The starting design was a 91-residue helical minibinder set against a tetracyclin repressor-like C-terminal domain-containing protein from a Leucobacter species. All structures here were modeled, and every effect on binding is a prediction drawn from them, not a measurement.

Target sequence: MMEHILQESVAAVEKINKLDDAESRLATMITYFVPETPERMSVERARVGISTYSASDPEVHSFFRRLDPKMRAVVAAGLRGIVPTRNMENAIDFVRVWASGVVLLMIERAEVWEPQQRDKAVAFMREALSSFAYGRHQKGVPGKRPAESY

Starting design: SEIEEEIEDTKKMIRETKRQMKELERQAEKVDAKIKKLKAEGDPGNEEKIQKLIFKYNQIEYQHDLAEQRLEWLREDLKYLKKQLKKEEAS

The two are predicted to dock like this:
């Protein structure tokens, strides 16, 4: 179970890095984090369940120590060409928090979860990303609007 | 150009991340040495102190894992940016 989850993160980075356009990279990253299939949802449910033992089980702690950097790499790959390098760390933090929250809601509401709820969460995240593409958070020179070149 | 500036920023971040990794490695070695010394003394009264040091070691290792991954995606960003610069120069 745990090794499979780690392998999926590595595979996601490799897949995303082969994509030539920013929208394809972003869409693939979103699909990795917000499951569309019962198989992927089952994996996320297991990951969340295991996480409750991270403080007390060294094997679980080691797993999440290994997994977190890999998940962050998936976000970085998905945002390449959208978010400038200097803003990338903050954007990664945002997407990781967003994805974790969406997945928890999907788990808690699994019997009543509708595709429209996923679509709304994704649309919110996509719109919020413009703050990092436009932003002055790191080096802070106002540039072009988020929908302009990169 | 803006791309050239971003390339230089990315190179700087790579150098800084490498420095961070070396410092974390030094800190981990220091903490590991303290743990080994206390364990060799065999005093049950040191157990709480040992557990605090193990926690610190794990935090250092986690920060090192994060830095290592950051270095990996910075290198991918650099590769991407260099490719974009070549396209701009060809137009």
């Amino acid at each position: 179970m745990m090794e499979h989850i780690l392998q999926e993160s590595v595979a996601a980075v490799e897949k995303i890095n082969k994509l030539d356009d920013a929208e394809s990279r972003l869409a693939t990253m979103i699909t990795y984090f917000v499951p569309e299939t019962p198989e992927r949802m089952s994996v996320e449910r297991a990951r969340v369940g295991i996480s409750t033992y991270s403080a007390s089980d060294p094997e679980v702690h080691s797993f999440f120590r290994r997994l977190d950097p890999k998940m962050r790499a998936v976000v970085a790959a998905g945002l390449r060409g959208i978010v400038p390098t200097r803003n990338m760390e903050n954007a990664i933090d945002f997407v990781r928090v967003w994805a974790s929250g969406v997945v928890l809601l999907m788990i808690e509401r699994a019997e009543v979860w509708e595709p429209q709820q996923r679509d709304k969460a994704v649309a919110f995240m996509r719109e919020a990303l413009s703050s990092f593409a436009y932003g002055r958070h790191q080096k802070g020179v106002p540039g072009k609007r988020p929908a302009e070149s990169y | 150009s803006e791309i050239e500036e971003e390339i230089e920023d990315t190179k700087k971040m790579i150098r800084e991340t490498k420095r961070q990794m070396k410092e974390l490695e030094r800190q981990a070695e220091k903490v590991d040495a303290k743990i080994k010394k206390l364990k060799a003394e065999g005093d049950p009264g040191n157990e709480e102190k040992i557990q605090k040091l193990i926690f610190k070691y794990n935090q250092i290792e986690y920060q090192h894992d994060l830095a290592e991954q950051r270095l990996e995606w910075l290198r991918e960003d650099l590769k991407y940016l260099k490719k974009q610069l070549k396209k701009e120069e060809a137009s």

The binder's first helix brought E6, D9, T10 and M13 to the target's P84, T85 and R86. Its second helix ran along a target helix, with Y62, D65, L66 and Q69 covering the stretch from R65 to A73. Farther on, binder R70 paired with target E89, and binder W73 lay against target A76, M88, E89 and I92. The binder's D77 hydrogen-bonded to T85, and its Y80 rested on the target loop at R80 and G81. This design was the first parent, the best design so far against which a mutant was judged.

With M13L and D65N, computed binding went down. Binder M13 had packed against target T85, which the shorter leucine only grazed. The neutral asparagine gave up a salt bridge to target R65 and lay against P69. Either loss could have been responsible.

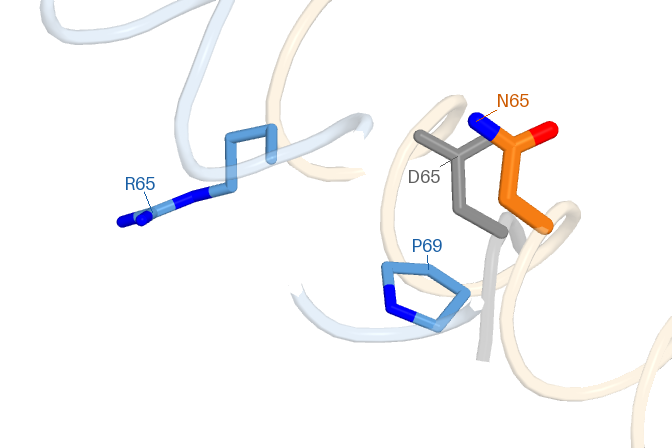
D65N near target R65 and P69, with the old side chain in gray, the new one in orange and target residues in blue. The close-ups each come from a single predicted structure, whose polar contacts are dashed; the text counts only contacts that most of the models share.

The L74F and E76D mutant was far inferior by the score. In the parent, binder L74 had only brushed target T85, and binder E76 had only brushed N17 and R80. The mutant could not be placed reliably on the target, and such light contacts did not explain why.

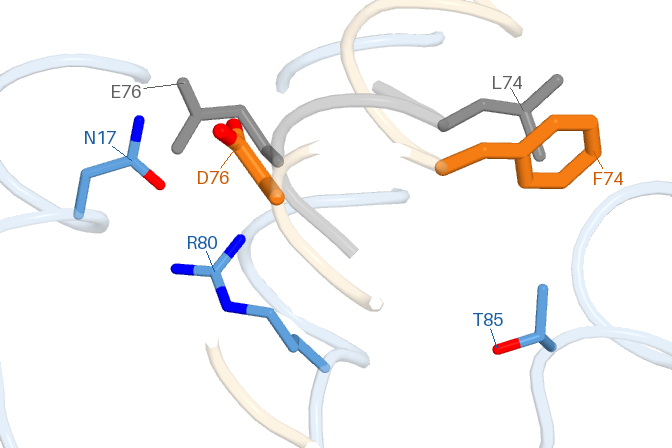
E76D and L74F with target N17, R80 and T85.

Pairing E5D with E6D left computed binding about level. Binder position 5 made no lasting contact with either side chain. At position 6, glutamate had packed on target P84 and hydrogen-bonded to T85, whereas aspartate formed a salt bridge with R86, apparently an even trade. The parent was retained.

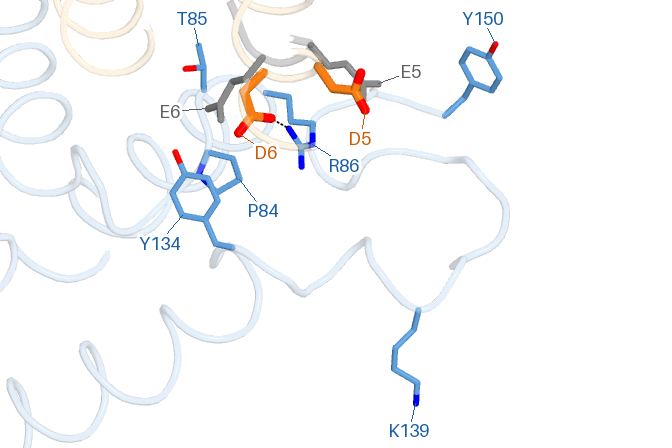
E6D and E5D near target P84, T85, R86 and Y134.

E6L with D9I was expected to reduce affinity sharply. Hydrocarbon side chains could supply neither the hydrogen bonds from binder E6 to target T85 nor the salt bridge from binder D9 to target R86. No dependable binding mode emerged, suggesting that this polar patch needed polar partners.

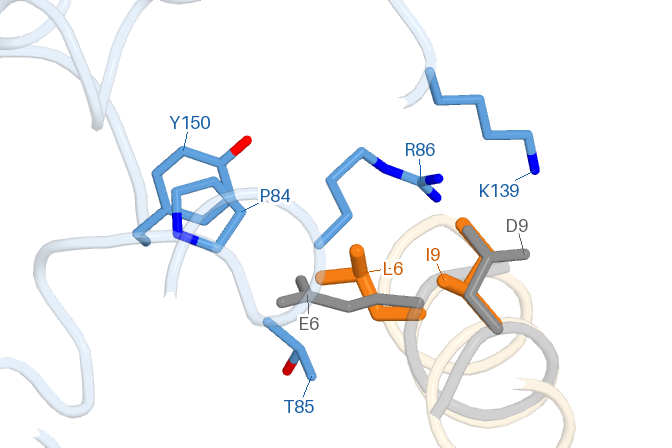
E6L and D9I, laid onto the parent's pose, with target P84, T85 and R86.

The mutant carrying D65E and R70K performed about as well as the parent in silico and did not replace it. Binder K70 preserved the salt bridge to target E89, as another long cation might. Binder E65 only skimmed target R65, R66 and P69, so the salt bridge at that position appeared dispensable.

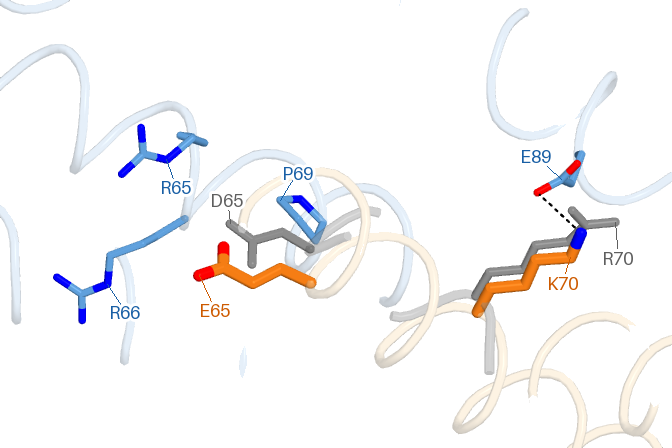
D65E and R70K with target R65, R66, P69 and E89.

D9L and E76D together were expected to give a much weaker binder. Leucine removed the charge that had paired with target R86, while aspartate shortened a binder side chain at the edge of the interface. The complex had no well-defined pose. Both positions had been altered in earlier losses, and neither could be singled out.

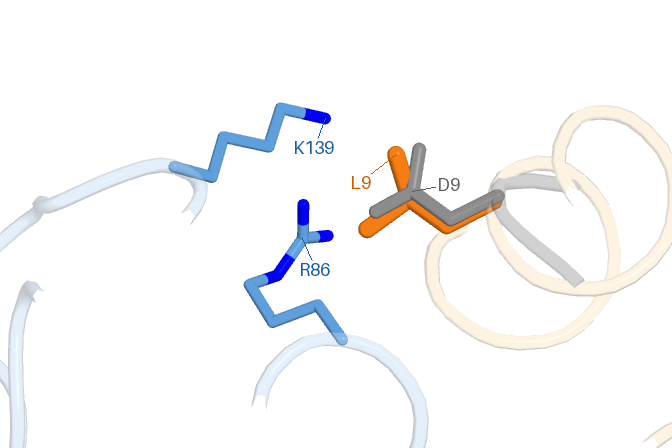
D9L, laid onto the parent's pose, near target R86 and K139.

The M13F and D65T mutant underperformed in silico. A rigid ring replaced the flexible methionine on target T85, and threonine removed the charge facing target R65. With no reliable placement, the new contacts could not be read, although this was again a loss on changing binder M13 and neutralizing D65 together.

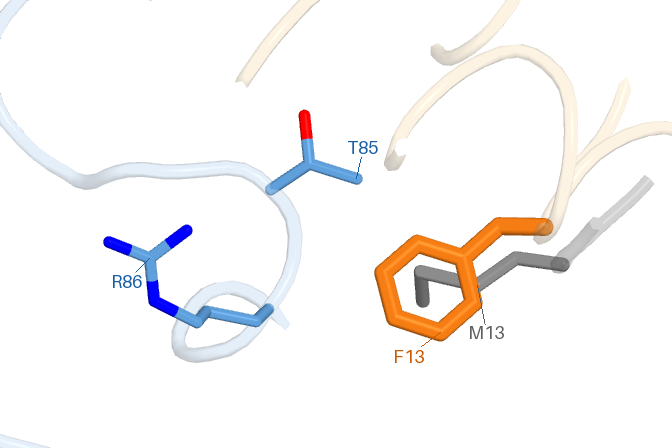
M13F beside target T85 and R86.

With E6D and D77Q, computed binding went up markedly. Binder D6 kept the glutamate's contacts with target P84 and T85, and also packed on T85 and Y134 and hydrogen-bonded to Y134. Binder E2 now reached target Y134 and the backbone of G135, while binder Q77 maintained the hydrogen bond to T85. Since E6D had made no difference alongside E5D, the gain may have depended on the longer, neutral glutamine or on the combination. Both mutations were carried into the new parent.

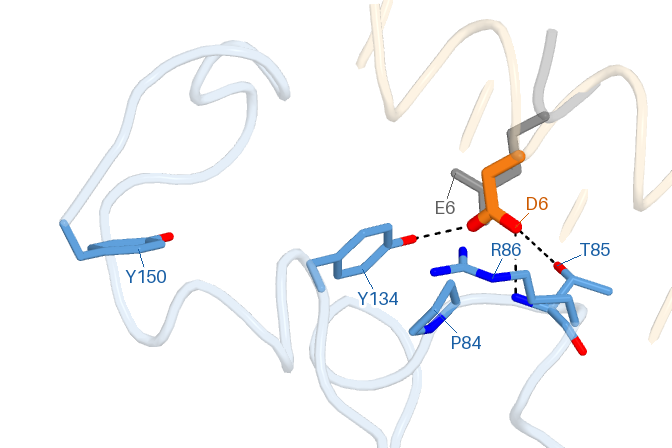
E6D with target P84, T85, R86 and Y134.

Introducing D6T and D9Y gave a mutant far inferior by the score. Threonine lost the aspartate's hydrogen bonds and made only glancing contact with target T85 and Y150. Binder D9 had been scarcely touching target R86 in this parent, and the tyrosine packed on both T85 and R86. The binder shifted, however, and its E2 and M13 lost their holds. The added packing seemed a poor substitute for the polar network.

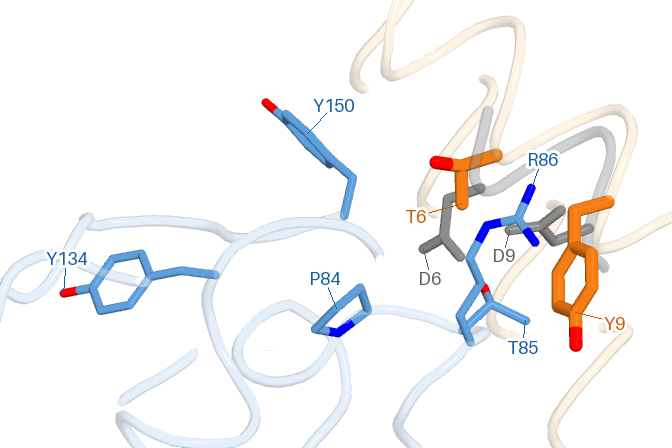
D6T and D9Y among target P84, T85, R86, Y134 and Y150.

Y62E with Q77L was expected to reduce affinity. Binder E62 still packed on target R65, but hydrogen-bonded to H61 in place of the tyrosine's partner, D68, whose charge a glutamate would tend to repel. Binder L77 packed on target R80 and T85 but could not hydrogen-bond through its side chain. The binder's D6 and M13 also lost contacts with T85, although D9 gained one.

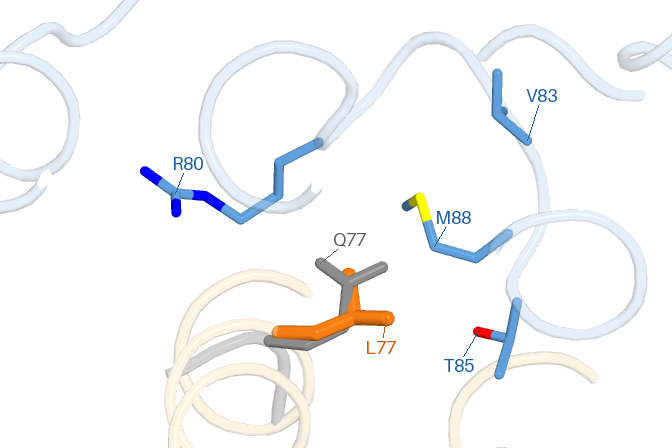
Q77L with target R80, V83, T85 and M88.

Computed binding was essentially unchanged by L66A and E76V, and the parent stood. Binder A66 gave up most of the leucine's contact with target P69, while binder V76 gained packing on target R80. The effects may have canceled, or both may have been small.

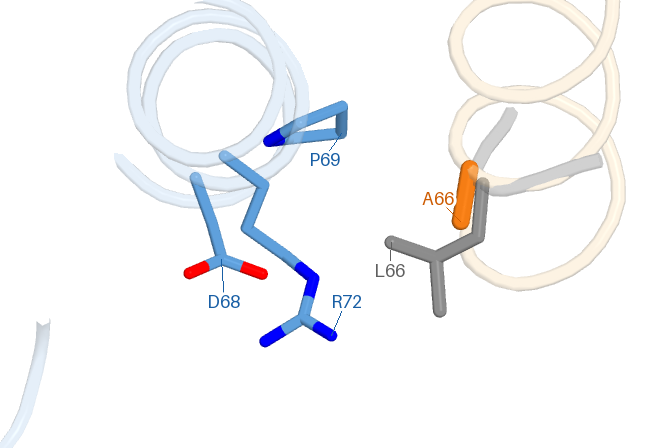
L66A near target D68, P69 and R72.

The Q27K and Y80F mutant was comparable by the score and was not adopted. Binder position 27 remained out of steady contact. Binder F80 lay on target R80 and G81 just as the tyrosine had, implying that the hydroxyl contributed little.

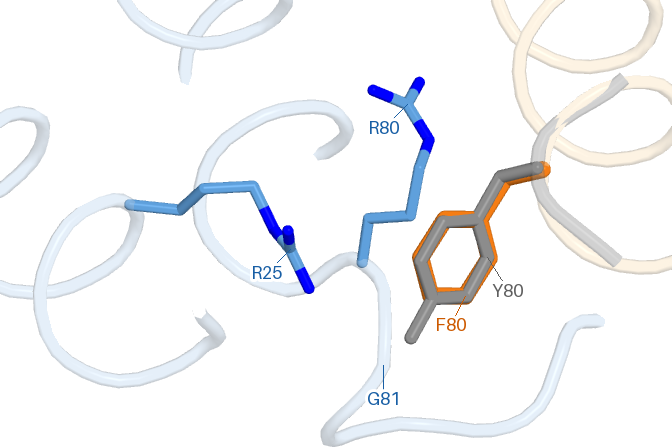
Y80F with target R25, R80 and G81.

Combining E76D with Q77Y was expected to yield a weaker binder. Binder D76 stayed at the fringe of target N17 and R80. Binder Y77 packed on target R80 and M88 and hydrogen-bonded to the backbone of G81 and V83, but the glutamine's bond to T85 was gone. Binder W73 also exchanged contact with target I92 for T85, so the bulky ring may have unsettled its neighbor.

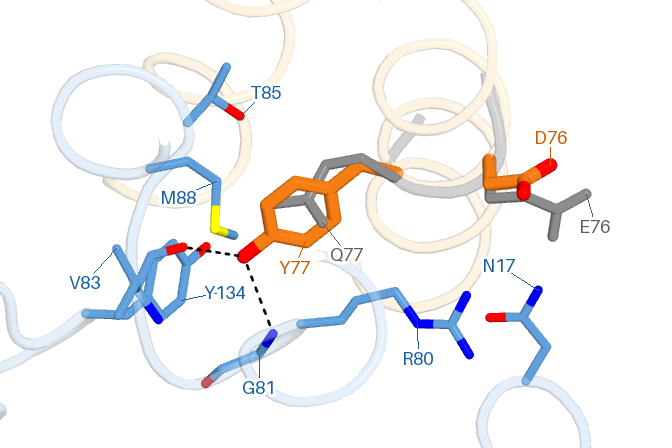
Q77Y and E76D with target N17, R80, G81, V83, T85 and M88.

D6Y with E76D underperformed by a wide margin in silico. Of the aspartate's contacts, binder Y6 retained only packing on target Y134, and binder E2 let go of Y134 and G135. Binder D76 formed a salt bridge to target R80 and binder W73 gained contact with T85, but these apparently could not make up for the lost hydrogen bonds.

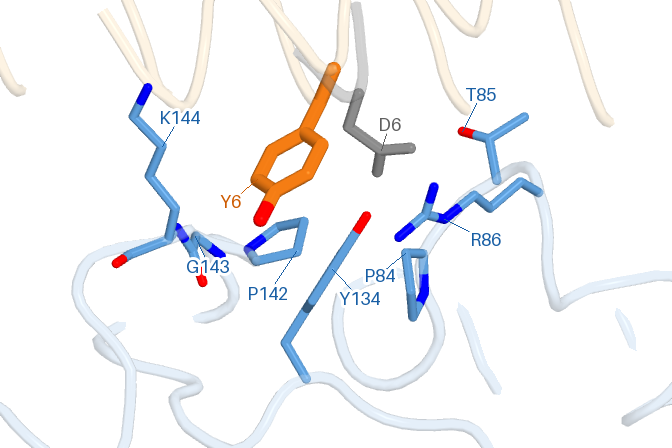
D6Y near target P84, T85, R86 and Y134.

The N58G and Q69S mutant outperformed the parent in silico. Binder N58 had hardly touched target R65, whereas the glycine backbone hydrogen-bonded to it. Binder Q69 had packed on target P69 and A73, and the serine kept the P69 contact while adding a hydrogen bond to its backbone. Binder Q77 also gained a bond to the backbone of target V83. Smaller residues may have let the helix settle closer, though their separate effects were unknown. Both mutations were kept.

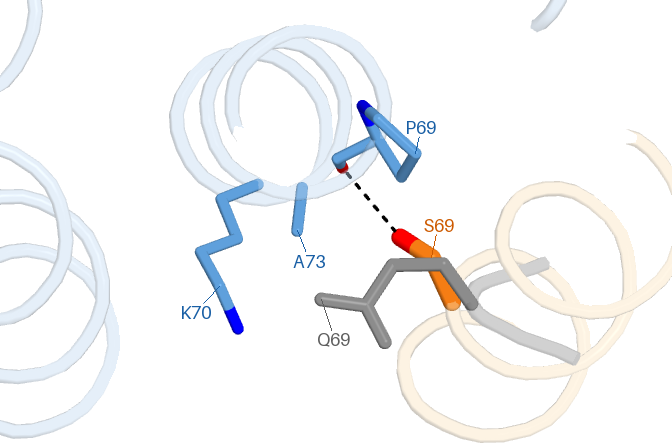
Q69S with target P69, K70 and A73.

This mutant was the best design overall. It carried E6D, N58G, Q69S and D77Q, had a confidently modeled interface, and was expected to be a much stronger binder than the starting design.

Final design: SEIEEDIEDTKKMIRETKRQMKELERQAEKVDAKIKKLKAEGDPGNEEKIQKLIFKYGQIEYQHDLAESRLEWLREQLKYLKKQLKKEEAS

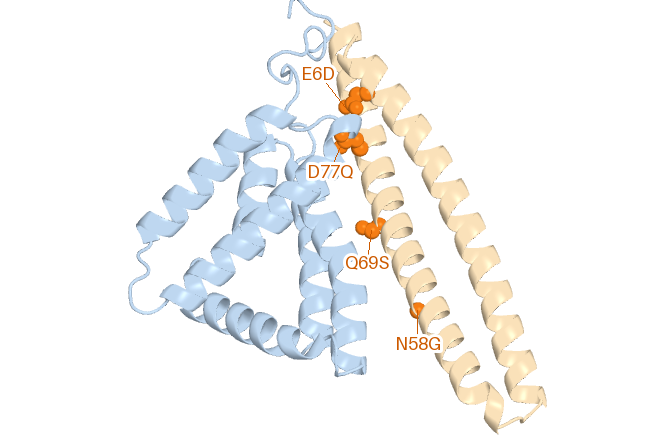
The final complex, with the target in pale blue, the binder in pale orange and side chains differing from the start as orange spheres.

Taken together, the predictions favored a binder that surrounded the target's T85 with hydrogen-bonding partners: aspartate at binder position 6, threonine at 10 and glutamine at 77, with M13 packing alongside and E2 reaching target R86 and Y134. On the second helix they favored glycine at 58 together with serine at 69, an aromatic ring at 80, and arginine or lysine at 70 opposite target E89. The best design also retained Y62 as a hydrogen-bond donor to target D68, and W73, never itself mutated, on the largely nonpolar patch of target A76, M88 and I92. Binder positions 5, 27 and 66 appeared tolerant.

The predictions disfavored mutants with hydrophobic or aromatic replacements at binder positions 6, 9 and 77, and those that replaced M13 while neutralizing D65. Every mutant containing E76D also lost ground, although valine was tolerated there. Because mutations always came in pairs, these cautions applied most firmly to the combinations tested. Their common theme was that extra packing near the target's T85 did not appear to repay the loss of well-placed hydrogen bonds.